# Side-chain recognition between a minibinder and a HicB antitoxin

The target was a HicB family antitoxin of a type II toxin-antitoxin system from Acinetobacter.

Target sequence: MKETLKYKGFYGSMEFSLEDECLVGEVLFVQSKIIFIGDTIAELKQAFEEAVDSYLDHCEAKKIEPEKPLSGTFNVRISPDLHKKLSIQAFEDECTLNSCVANAIQFYLEHYKLELQRQELAHNLKTASFELTSNVVRIHELYTSSRIDSLTMVSSYGSAKPLTPSKHS

Starting minibinder, 70 residues: MKIEKKRGNPKIIKYINEETKNEVLAYIREINGKERYSLSIFTDEPPEGYRKFKKNLTKEEAEEEIKKYL

Predicted structure:
Amino acid sequence: MKETLKYKGFYGSMEFSLEDECLVGEVLFVQSKIIFIGDTIAELKQAFEEAVDSYLDHCEAKKIEPEKPLSGTFNVRISPDLHKKLSIQAFEDECTLNSCVANAIQFYLEHYKLELQRQELAHNLKTASFELTSNVVRIHELYTSSRIDSLTMVSSYGSAKPLTPSKHS
Amino acid sequence: MKIEKKRGNPKIIKYINEETKNEVLAYIREINGKERYSLSIFTDEPPEGYRKFKKNLTKEEAEEEIKKYL
């Protein structure tokens, strides 16, 4: 999982450079190569903000329209088969190809979020189950000083396999 | 030439040629008691909006690059 810096509608990366012994970042989703550095996260964030401000000041001084990250227009290359299938689907749905692509992207993003939420919940349930099992065993040992009665690993919590998202085509 | 100094660590210095509007943003770090410069150079050279980044320069090297591009 990678976190990004955010400032004035721009995004910045954060990476450690072992060779340079500092943090290094780059402004994301723009064609301009804007790099910033710092020795701490706080310093890197300040350097990012200064880099963005410097870029914007430069654009204003040169009367250049600043790049707007993530404009909503981009180019993709897909197989001829996918292009054909999608074009036929758009025709049948009485929508533009562009609209069909936009809907497909939205559907993908919604399923991605739901899957991450499912995975996080499953992790939290496993963590909670482990803590509960450990506490029960410890309490039992304190009160009985005897063998733990055939306590099997609590491996059967949640008996259903995760469902895979269904696709519509 | 206009020099704008920003407080922080690393030290950040912005150099501006007011005639051309070219800019250099310098990040200055102290490594083993010596200052090392990293430069973000923004010029009006093709392709549009291209920036150059040069790292780990000595002060003398940085001064030459700033003079060259500013």

The site combined a hydrophobic stretch of the target, Ile34 through Ile37, mostly in a strand, with a helix presenting Ala47, Glu50, Ala51, Ser54, Tyr55 and His58. Charged target residues, including Asp20, Asp39, Glu43, Asp57 and Lys62, completed the surface, which the binder met with its strands and loops. All structures and changes in binding described here were computed, and none was confirmed by measurement.

Substitutions always refer to the binder. Each variant was made from the running best, initially the starting design.

## 1. Lys6Tyr + Ile12Val + Arg51Tyr

Binder Lys6 and Ile12 lay against target Glu50, with Ile12 also on Ala47, while the binder's loop residue Arg51 touched target Lys33 and Ile34. With these substitutions, the prediction was that the binder might well bind less avidly. No reliable pose emerged to explain the loss, and the starting design was kept.

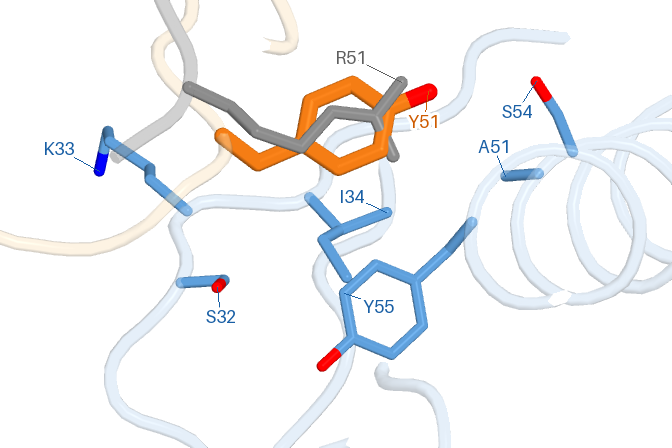
Arg51Tyr, with the old side chain in gray, the new in orange, and target residues including Lys33, Ile34 and Tyr55 in blue. The close-ups each come from a single predicted structure, whose polar contacts are dashed; a bond that most other predictions lack is treated as absent in the text.

## 2. Asn9Ala + Lys21Arg + Ser38Glu

Binder Lys21 rested on target Ala61 and Lys62 and made a backbone hydrogen bond to His58. Binder Asn9 and Ser38 only grazed target Glu43 and Ile37, respectively. The substitutions greatly reduced predicted affinity and were dropped. The complex could not be placed with confidence, though a carboxylate near the target's nonpolar Ile37 was one possible liability.

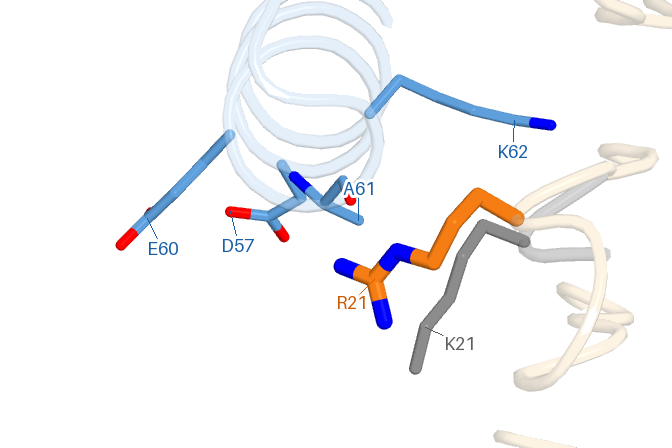
Lys21Arg, laid onto the earlier pose, near target Ala61 and Lys62.

## 3. Tyr27Trp + Asp44Gln

Tyr27, in the binder's third strand, sat on target Phe36, Ile37 and Ala47, and binder Asp44 touched target Lys62. The pair was predicted to be highly unfavorable for binding and was discarded. No dependable pose was found. The larger indole may have fitted poorly between the target's strand and helix, or the lost charge near Lys62 may have mattered.

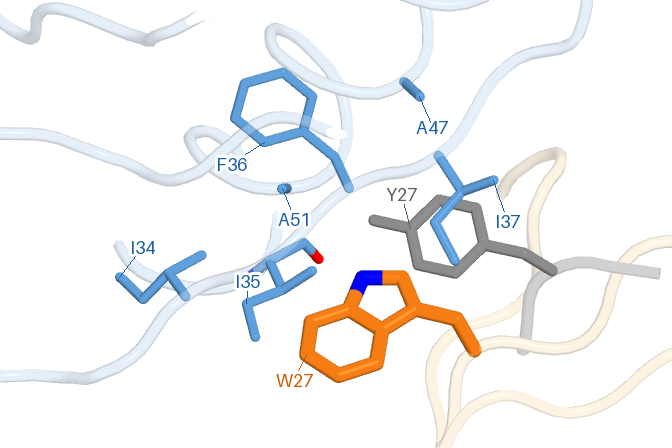
Tyr27Trp beside target Phe36, Ile37 and Ala47.

## 4. Arg7Met + Ile12Leu + Lys14Gln

Binder Arg7 had no persistent contact, Ile12 covered target Ala47 and Glu50, and binder Lys14 lay on target Ser54 while forming a salt bridge with Asp57. These substitutions yielded a much looser binder in the prediction and were set aside. The geometry was uncertain, but removing positive charges from a binder facing an acidic helix could have been costly.

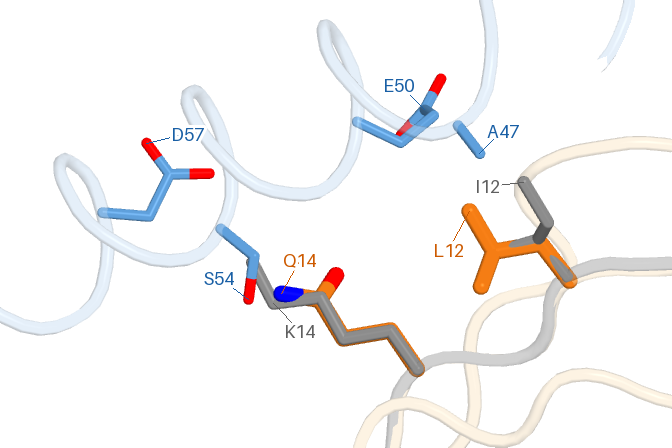
Lys14Gln and Ile12Leu, laid onto the earlier pose, with target Ala47, Glu50, Ser54 and Asp57.

## 5. Tyr27Phe + Tyr50Gln

Binder Tyr27 contacted target Phe36, Ile37 and Ala47, whereas binder Tyr50, in a loop, had no lasting partner. With both replaced, the binder was expected to bind much as before, and the running best was unchanged. Phe27 kept the same contacts, suggesting that the hydroxyl was dispensable, and Gln50 remained unengaged. Elsewhere, binder Lys11 gained salt bridges to target Asp39 and Glu43.

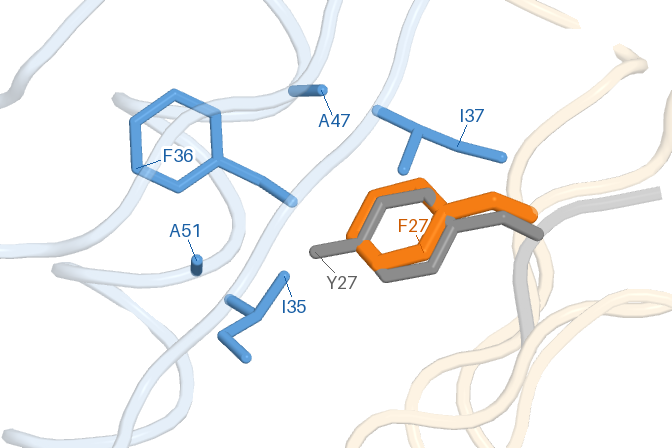
Tyr27Phe with target Phe36, Ile37 and Ala47.

## 6. Lys14Ser + Lys21Arg + Tyr27Lys

Binder Lys14 paired with target Asp57, binder Lys21 leaned on target Ala61 and Lys62, and binder Tyr27 occupied the hydrophobic patch. The substitutions sharply reduced computed affinity and were not kept. No trustworthy pose resulted. Losing a salt bridge and putting a charge on nonpolar surface were both plausible causes.

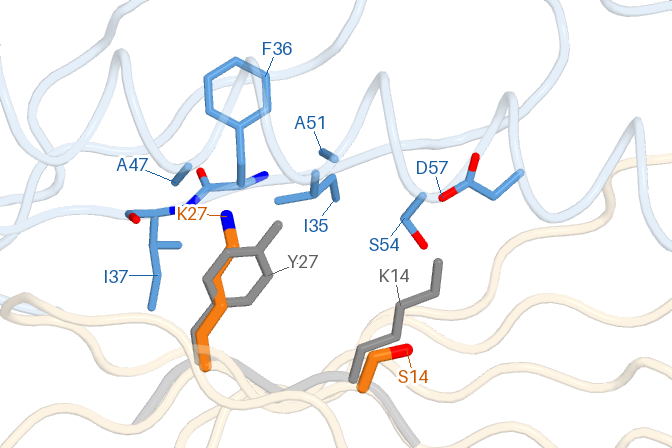
Tyr27Lys and Lys14Ser, laid onto the earlier pose, with target Phe36, Ile37, Ser54 and Asp57.

## 7. Lys6Tyr + Tyr27Arg

Binder Lys6 touched target Glu50, and the binder's Tyr27 ring met target Phe36, Ile37 and Ala47. The combination was modelled as unfavorable for binding, so the starting design stood. Its placement was unresolved. Arginine, like lysine, may have suited the nonpolar patch poorly, although Lys6Tyr had also appeared in an unfavorable variant.

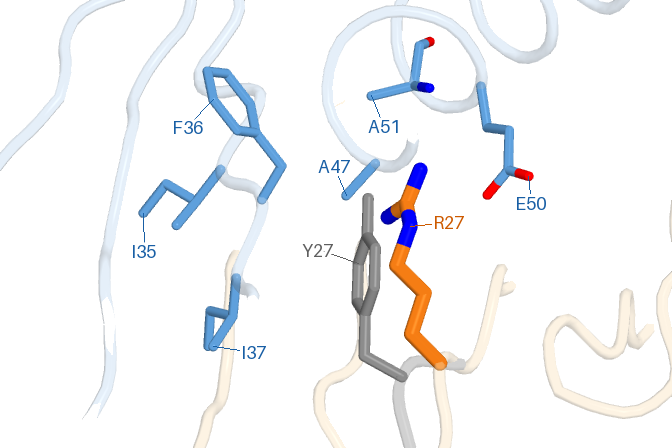
Tyr27Arg near target Phe36, Ile37, Ala47 and Glu50.

## 8. Leu25Glu + Asp44Glu + Lys55Arg

Binder Leu25 lay against target Glu50 and Ala51. In the binder's loops, Asp44 touched target Lys62 and Lys55 paired with target Asp20. Applied together, the substitutions yielded a far looser predicted binder and were rejected. No convincing pose was obtained. The loop substitutions conserved charge, which made burial of Glu25 against an acidic helix the chemically likelier, though unproven, problem.

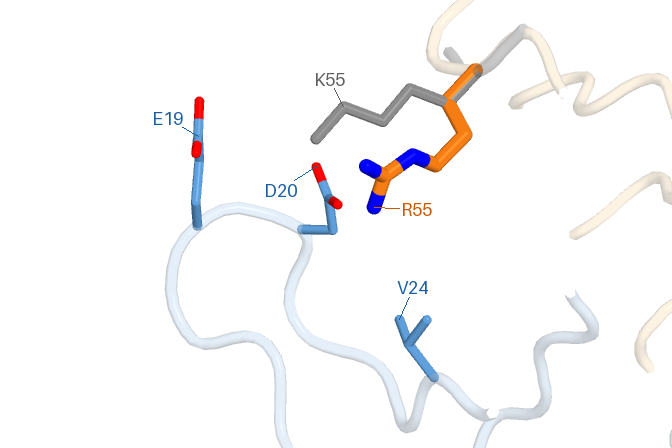
Lys55Arg, laid onto the earlier pose, with target Glu19, Asp20 and Val24.

## 9. Asn9Asp + Arg51Ala

Binder Asn9 brushed target Glu43, and binder Arg51 rested on target Lys33 and Ile34. With these substitutions, the modelling suggested, the binder might well bind about as before, and they were not adopted. Asp9 grazed target Gln46, while binder Ala51 only skimmed target Ser32, Lys33 and Ile34. The long arginine side chain therefore seemed to contribute little.

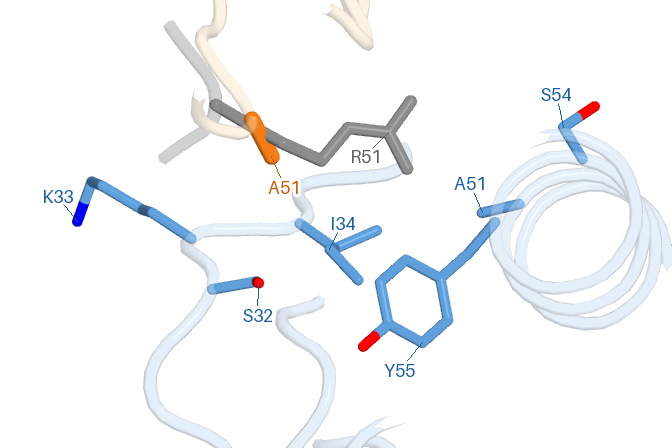
Arg51Ala beside target Ser32, Lys33 and Ile34.

## 10. Glu23Ile + Tyr50Gln

Glu23, in the binder's third strand, touched target His58, while binder Tyr50 had no regular contact. The substitutions greatly enhanced predicted affinity, and the variant became the running best.

Ile23 spread across target Ser54, Asp57 and His58, and binder Arg51 now reached target Tyr55. A branched hydrocarbon probably covered the helix better while removing a negative charge near target Asp57. Gln50 still lacked a steady partner and had been part of neutral variant 5, which pointed toward Ile23, although neither substitution was tested alone.

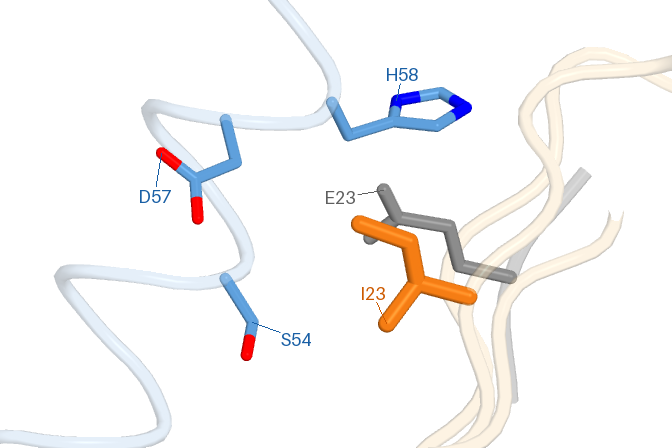
Glu23Ile with target Ser54, Asp57 and His58.

## 11. Ile12Met + Ile23Val + Lys55Arg

In the new running best, binder Ile12 touched target Ala47, binder Ile23 spanned target Ser54, Asp57 and His58, and binder Lys55 paired with target Asp20. The set was computed to be very unfavorable for binding and was dropped. Val23 retained only His58, Met12 shifted to target Glu50, and Arg55 kept the salt bridge. Binder Lys14 also lost a salt bridge to Glu50. Thinner coverage of the helix was a reasonable explanation.

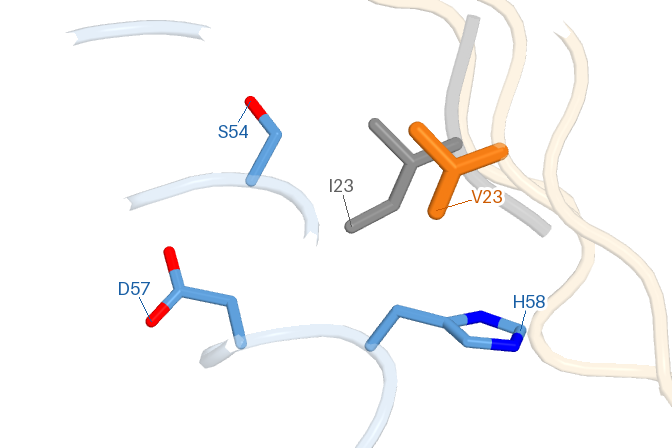
Ile23Val opposite target Ser54, Asp57 and His58.

## 12. Tyr27Phe + Ser40Leu + Arg51Pro

Binder Tyr27 sat on the hydrophobic patch, Ser40 in the fourth strand scarcely reached target Ile35, and binder Arg51 touched target Lys33 and Tyr55. The substitutions yielded a tighter predicted binder, and all were carried forward.

Leu40 contacted target Ile34 and Ala51, plausibly filling space between strand and helix that serine had left open. Phe27 preserved the ring's contacts, Pro51 settled on target Ser32 and Lys33, and binder Gln50 gained a hydrogen bond to the backbone of target Gln31. The individual contributions could not be separated.

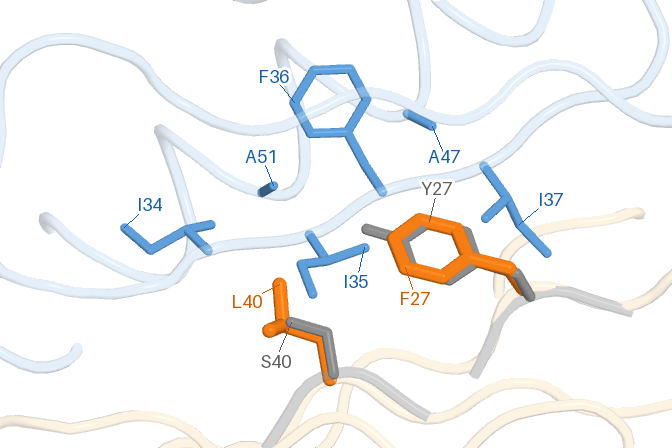
Tyr27Phe and Ser40Leu with target Ile34, Phe36, Ile37, Ala47 and Ala51.

## 13. Leu40Asn + Lys55Leu

Binder Leu40 bridged target Ile34 and Ala51, and binder Lys55 formed an ion pair with target Asp20. With both replaced, the binder was expected to bind less avidly, and the running best was retained. Asn40 touched target Ile34 and Ile35 and hydrogen-bonded to the latter's backbone, while Leu55 also met Ile35. These gains apparently did not repay the lost Ala51 contact and salt bridge.

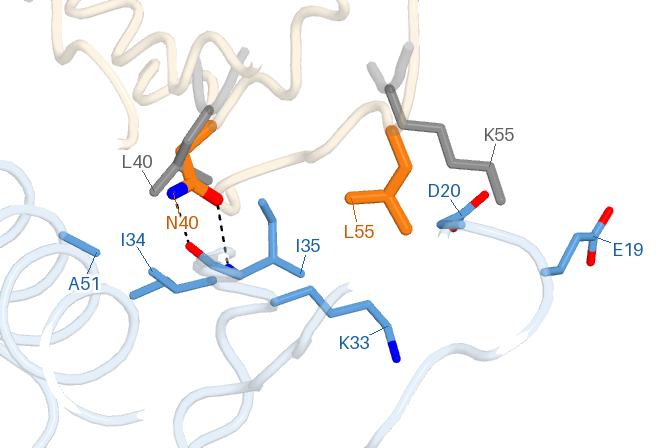
Leu40Asn and Lys55Leu with target Asp20, Ile34, Ile35 and Ala51.

## 14. Gly8Lys + Ile16Thr

Neither Gly8 nor Ile16, in the binder's first and second strands, had a stable target contact. The substitutions enhanced modelled affinity and entered the running best. Lys8 lay against target Glu50, Thr16 stayed out of contact, and binder Phe53 gained target Ile37. Lysine may have added surface and complementary charge beside the acidic helix, although no salt bridge was seen for it and an indirect effect of Thr16 remained possible.

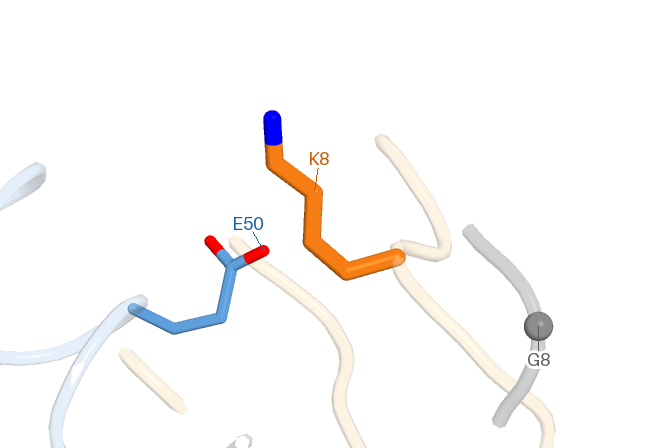
Gly8Lys near target Glu50, with the old binder laid onto the new pose.

## 15. Phe42Ser + Phe53Leu

Binder Phe42 contacted target Ile34, Ser54, Tyr55 and His58, and binder Phe53, in the fifth strand, covered target Ile35 and Ile37. The pair was predicted to be strongly unfavorable for binding and was discarded. No well-defined pose remained. Removing both rings presumably stripped away much of the nonpolar surface engaging the target's strand and helix.

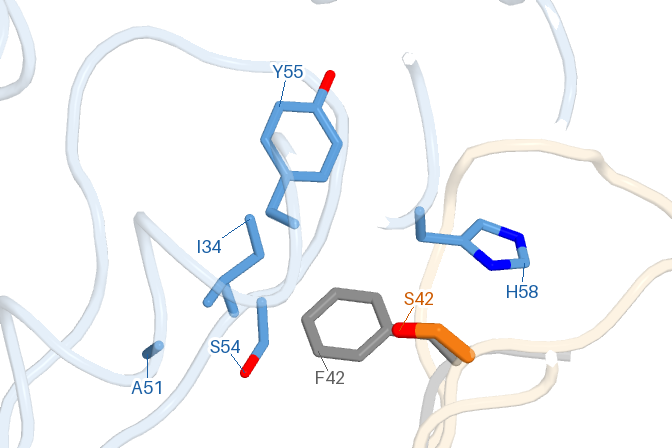
Phe42Ser among target Ile34, Ser54, Tyr55 and His58.

## 16. Ile12Val + Ser38Asp + Phe53Leu

Binder Ile12 touched target Ala47 and Glu50. Binder Ser38 and Phe53 both met target Ile37, with the ring also on Ile35. These substitutions yielded a much looser binder by computation and were not retained. Val12 kept only Ala47, Leu53 kept only Ile35, and Asp38 hardly reached Ile37. Smaller hydrophobic side chains and a charge beside Ile37 probably outweighed a new salt bridge from binder Lys6 to target Glu50.

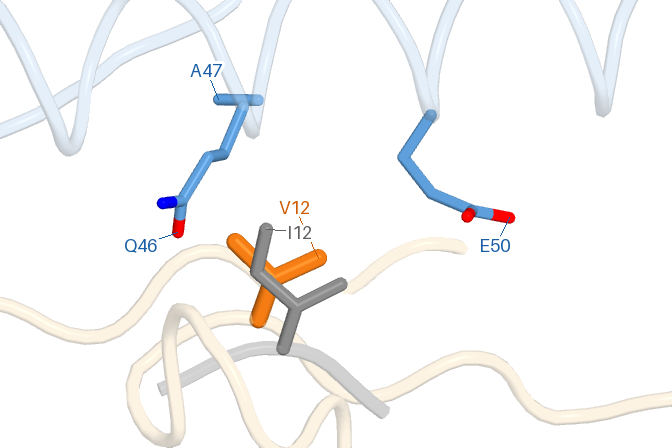
Ile12Val with target Gln46, Ala47 and Glu50.

## 17. Leu25Met + Phe27Tyr

Binder Leu25 rested on target Glu50 and Ala51, and binder Phe27 on target Phe36, Ile37 and Ala47. With these substitutions, the binder was predicted to bind far less avidly, leaving the running best in place. Met25 exchanged Ala51 for target Ser54. Tyr27 kept the ring's partners, but binder Ser38 and Phe53 lost Ile37. Since tyrosine and phenylalanine had seemed equivalent in variant 5, methionine was suspect, though the hydroxyl might have mattered once binder Leu40 was present.

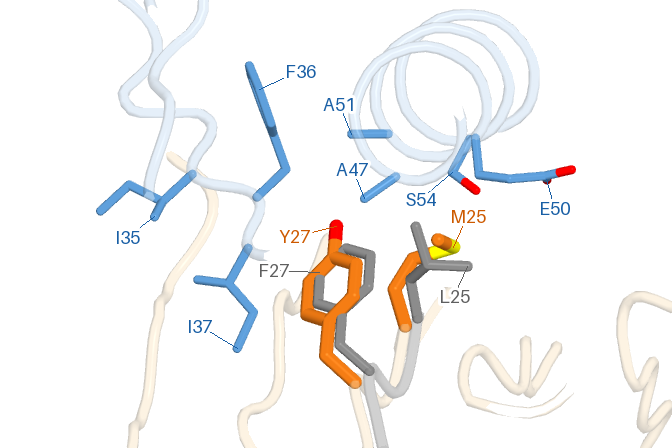
Phe27Tyr and Leu25Met with target Phe36, Ile37, Glu50, Ala51 and Ser54.

## 18. Lys21Glu + Leu40Glu + Phe53Met

Binder Lys21 touched target Ala61 and Lys62, binder Leu40 met target Ile34 and Ala51, and binder Phe53 covered target Ile35 and Ile37. The substitutions greatly reduced expected affinity and were rejected. Binder Glu21 kept only Ala61, while Met53 preserved the ring's contacts. Glu40, like asparagine before it, hydrogen-bonded to the target's Ile35 backbone but left Ala51. Desolvating a carboxylate among isoleucines probably contributed to the loss.

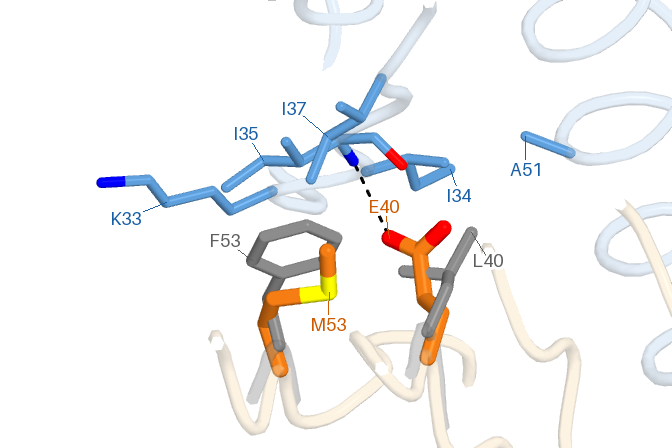
Leu40Glu and Phe53Met with target Ile34, Ile35, Ile37 and Ala51.

## The resulting design and the target's preferences

The best design was variant 14, which carried Gly8Lys + Ile16Thr + Glu23Ile + Tyr27Phe + Ser40Leu + Tyr50Gln + Arg51Pro. It was predicted to bind far better than the starting design, with a confidently modelled interface.

Final sequence: MKIEKKRKNPKIIKYTNEETKNIVLAFIREINGKERYSLLIFTDEPPEGQPKFKKNLTKEEAEEEIKKYL

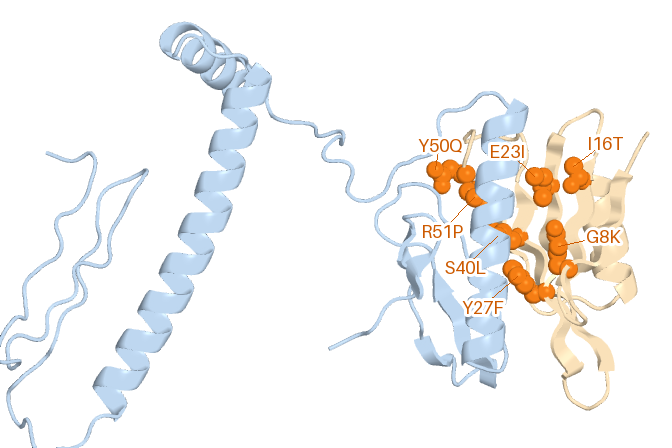
The final complex, with the target in pale blue, the binder in pale orange, and side chains that differ from the start as orange spheres.

The predictions favored a hydrophobic binder face spanning the target's strand and helix. On the binder, this meant aliphatic Ile12, Ile23 and Leu25 against the helix, Phe27, Leu40 and Phe42 reaching both elements, and aromatic Phe53 over the strand. Tyrosine also served at position 27 in the starting context, and loop position 51 accepted alanine or proline.

Around that face, the favored designs matched the target's charges. Binder Lys11, Lys14, Arg29 and Lys55 paired with target carboxylates, binder Lys8 lay beside target Glu50, and binder Asp44 paired with target Lys62.

The predictions disfavored variants with charged residues at binder positions 25 or 27, tryptophan at 27, acids at 38, or asparagine or glutamate in place of Leu40. Variants that shrank Ile12, Ile23, Phe42 or Phe53, reshaped Ile12 or Leu25, or removed the charge of Lys14 also fared poorly. Because substitutions always came in groups, these preferences remained inferences about individual positions.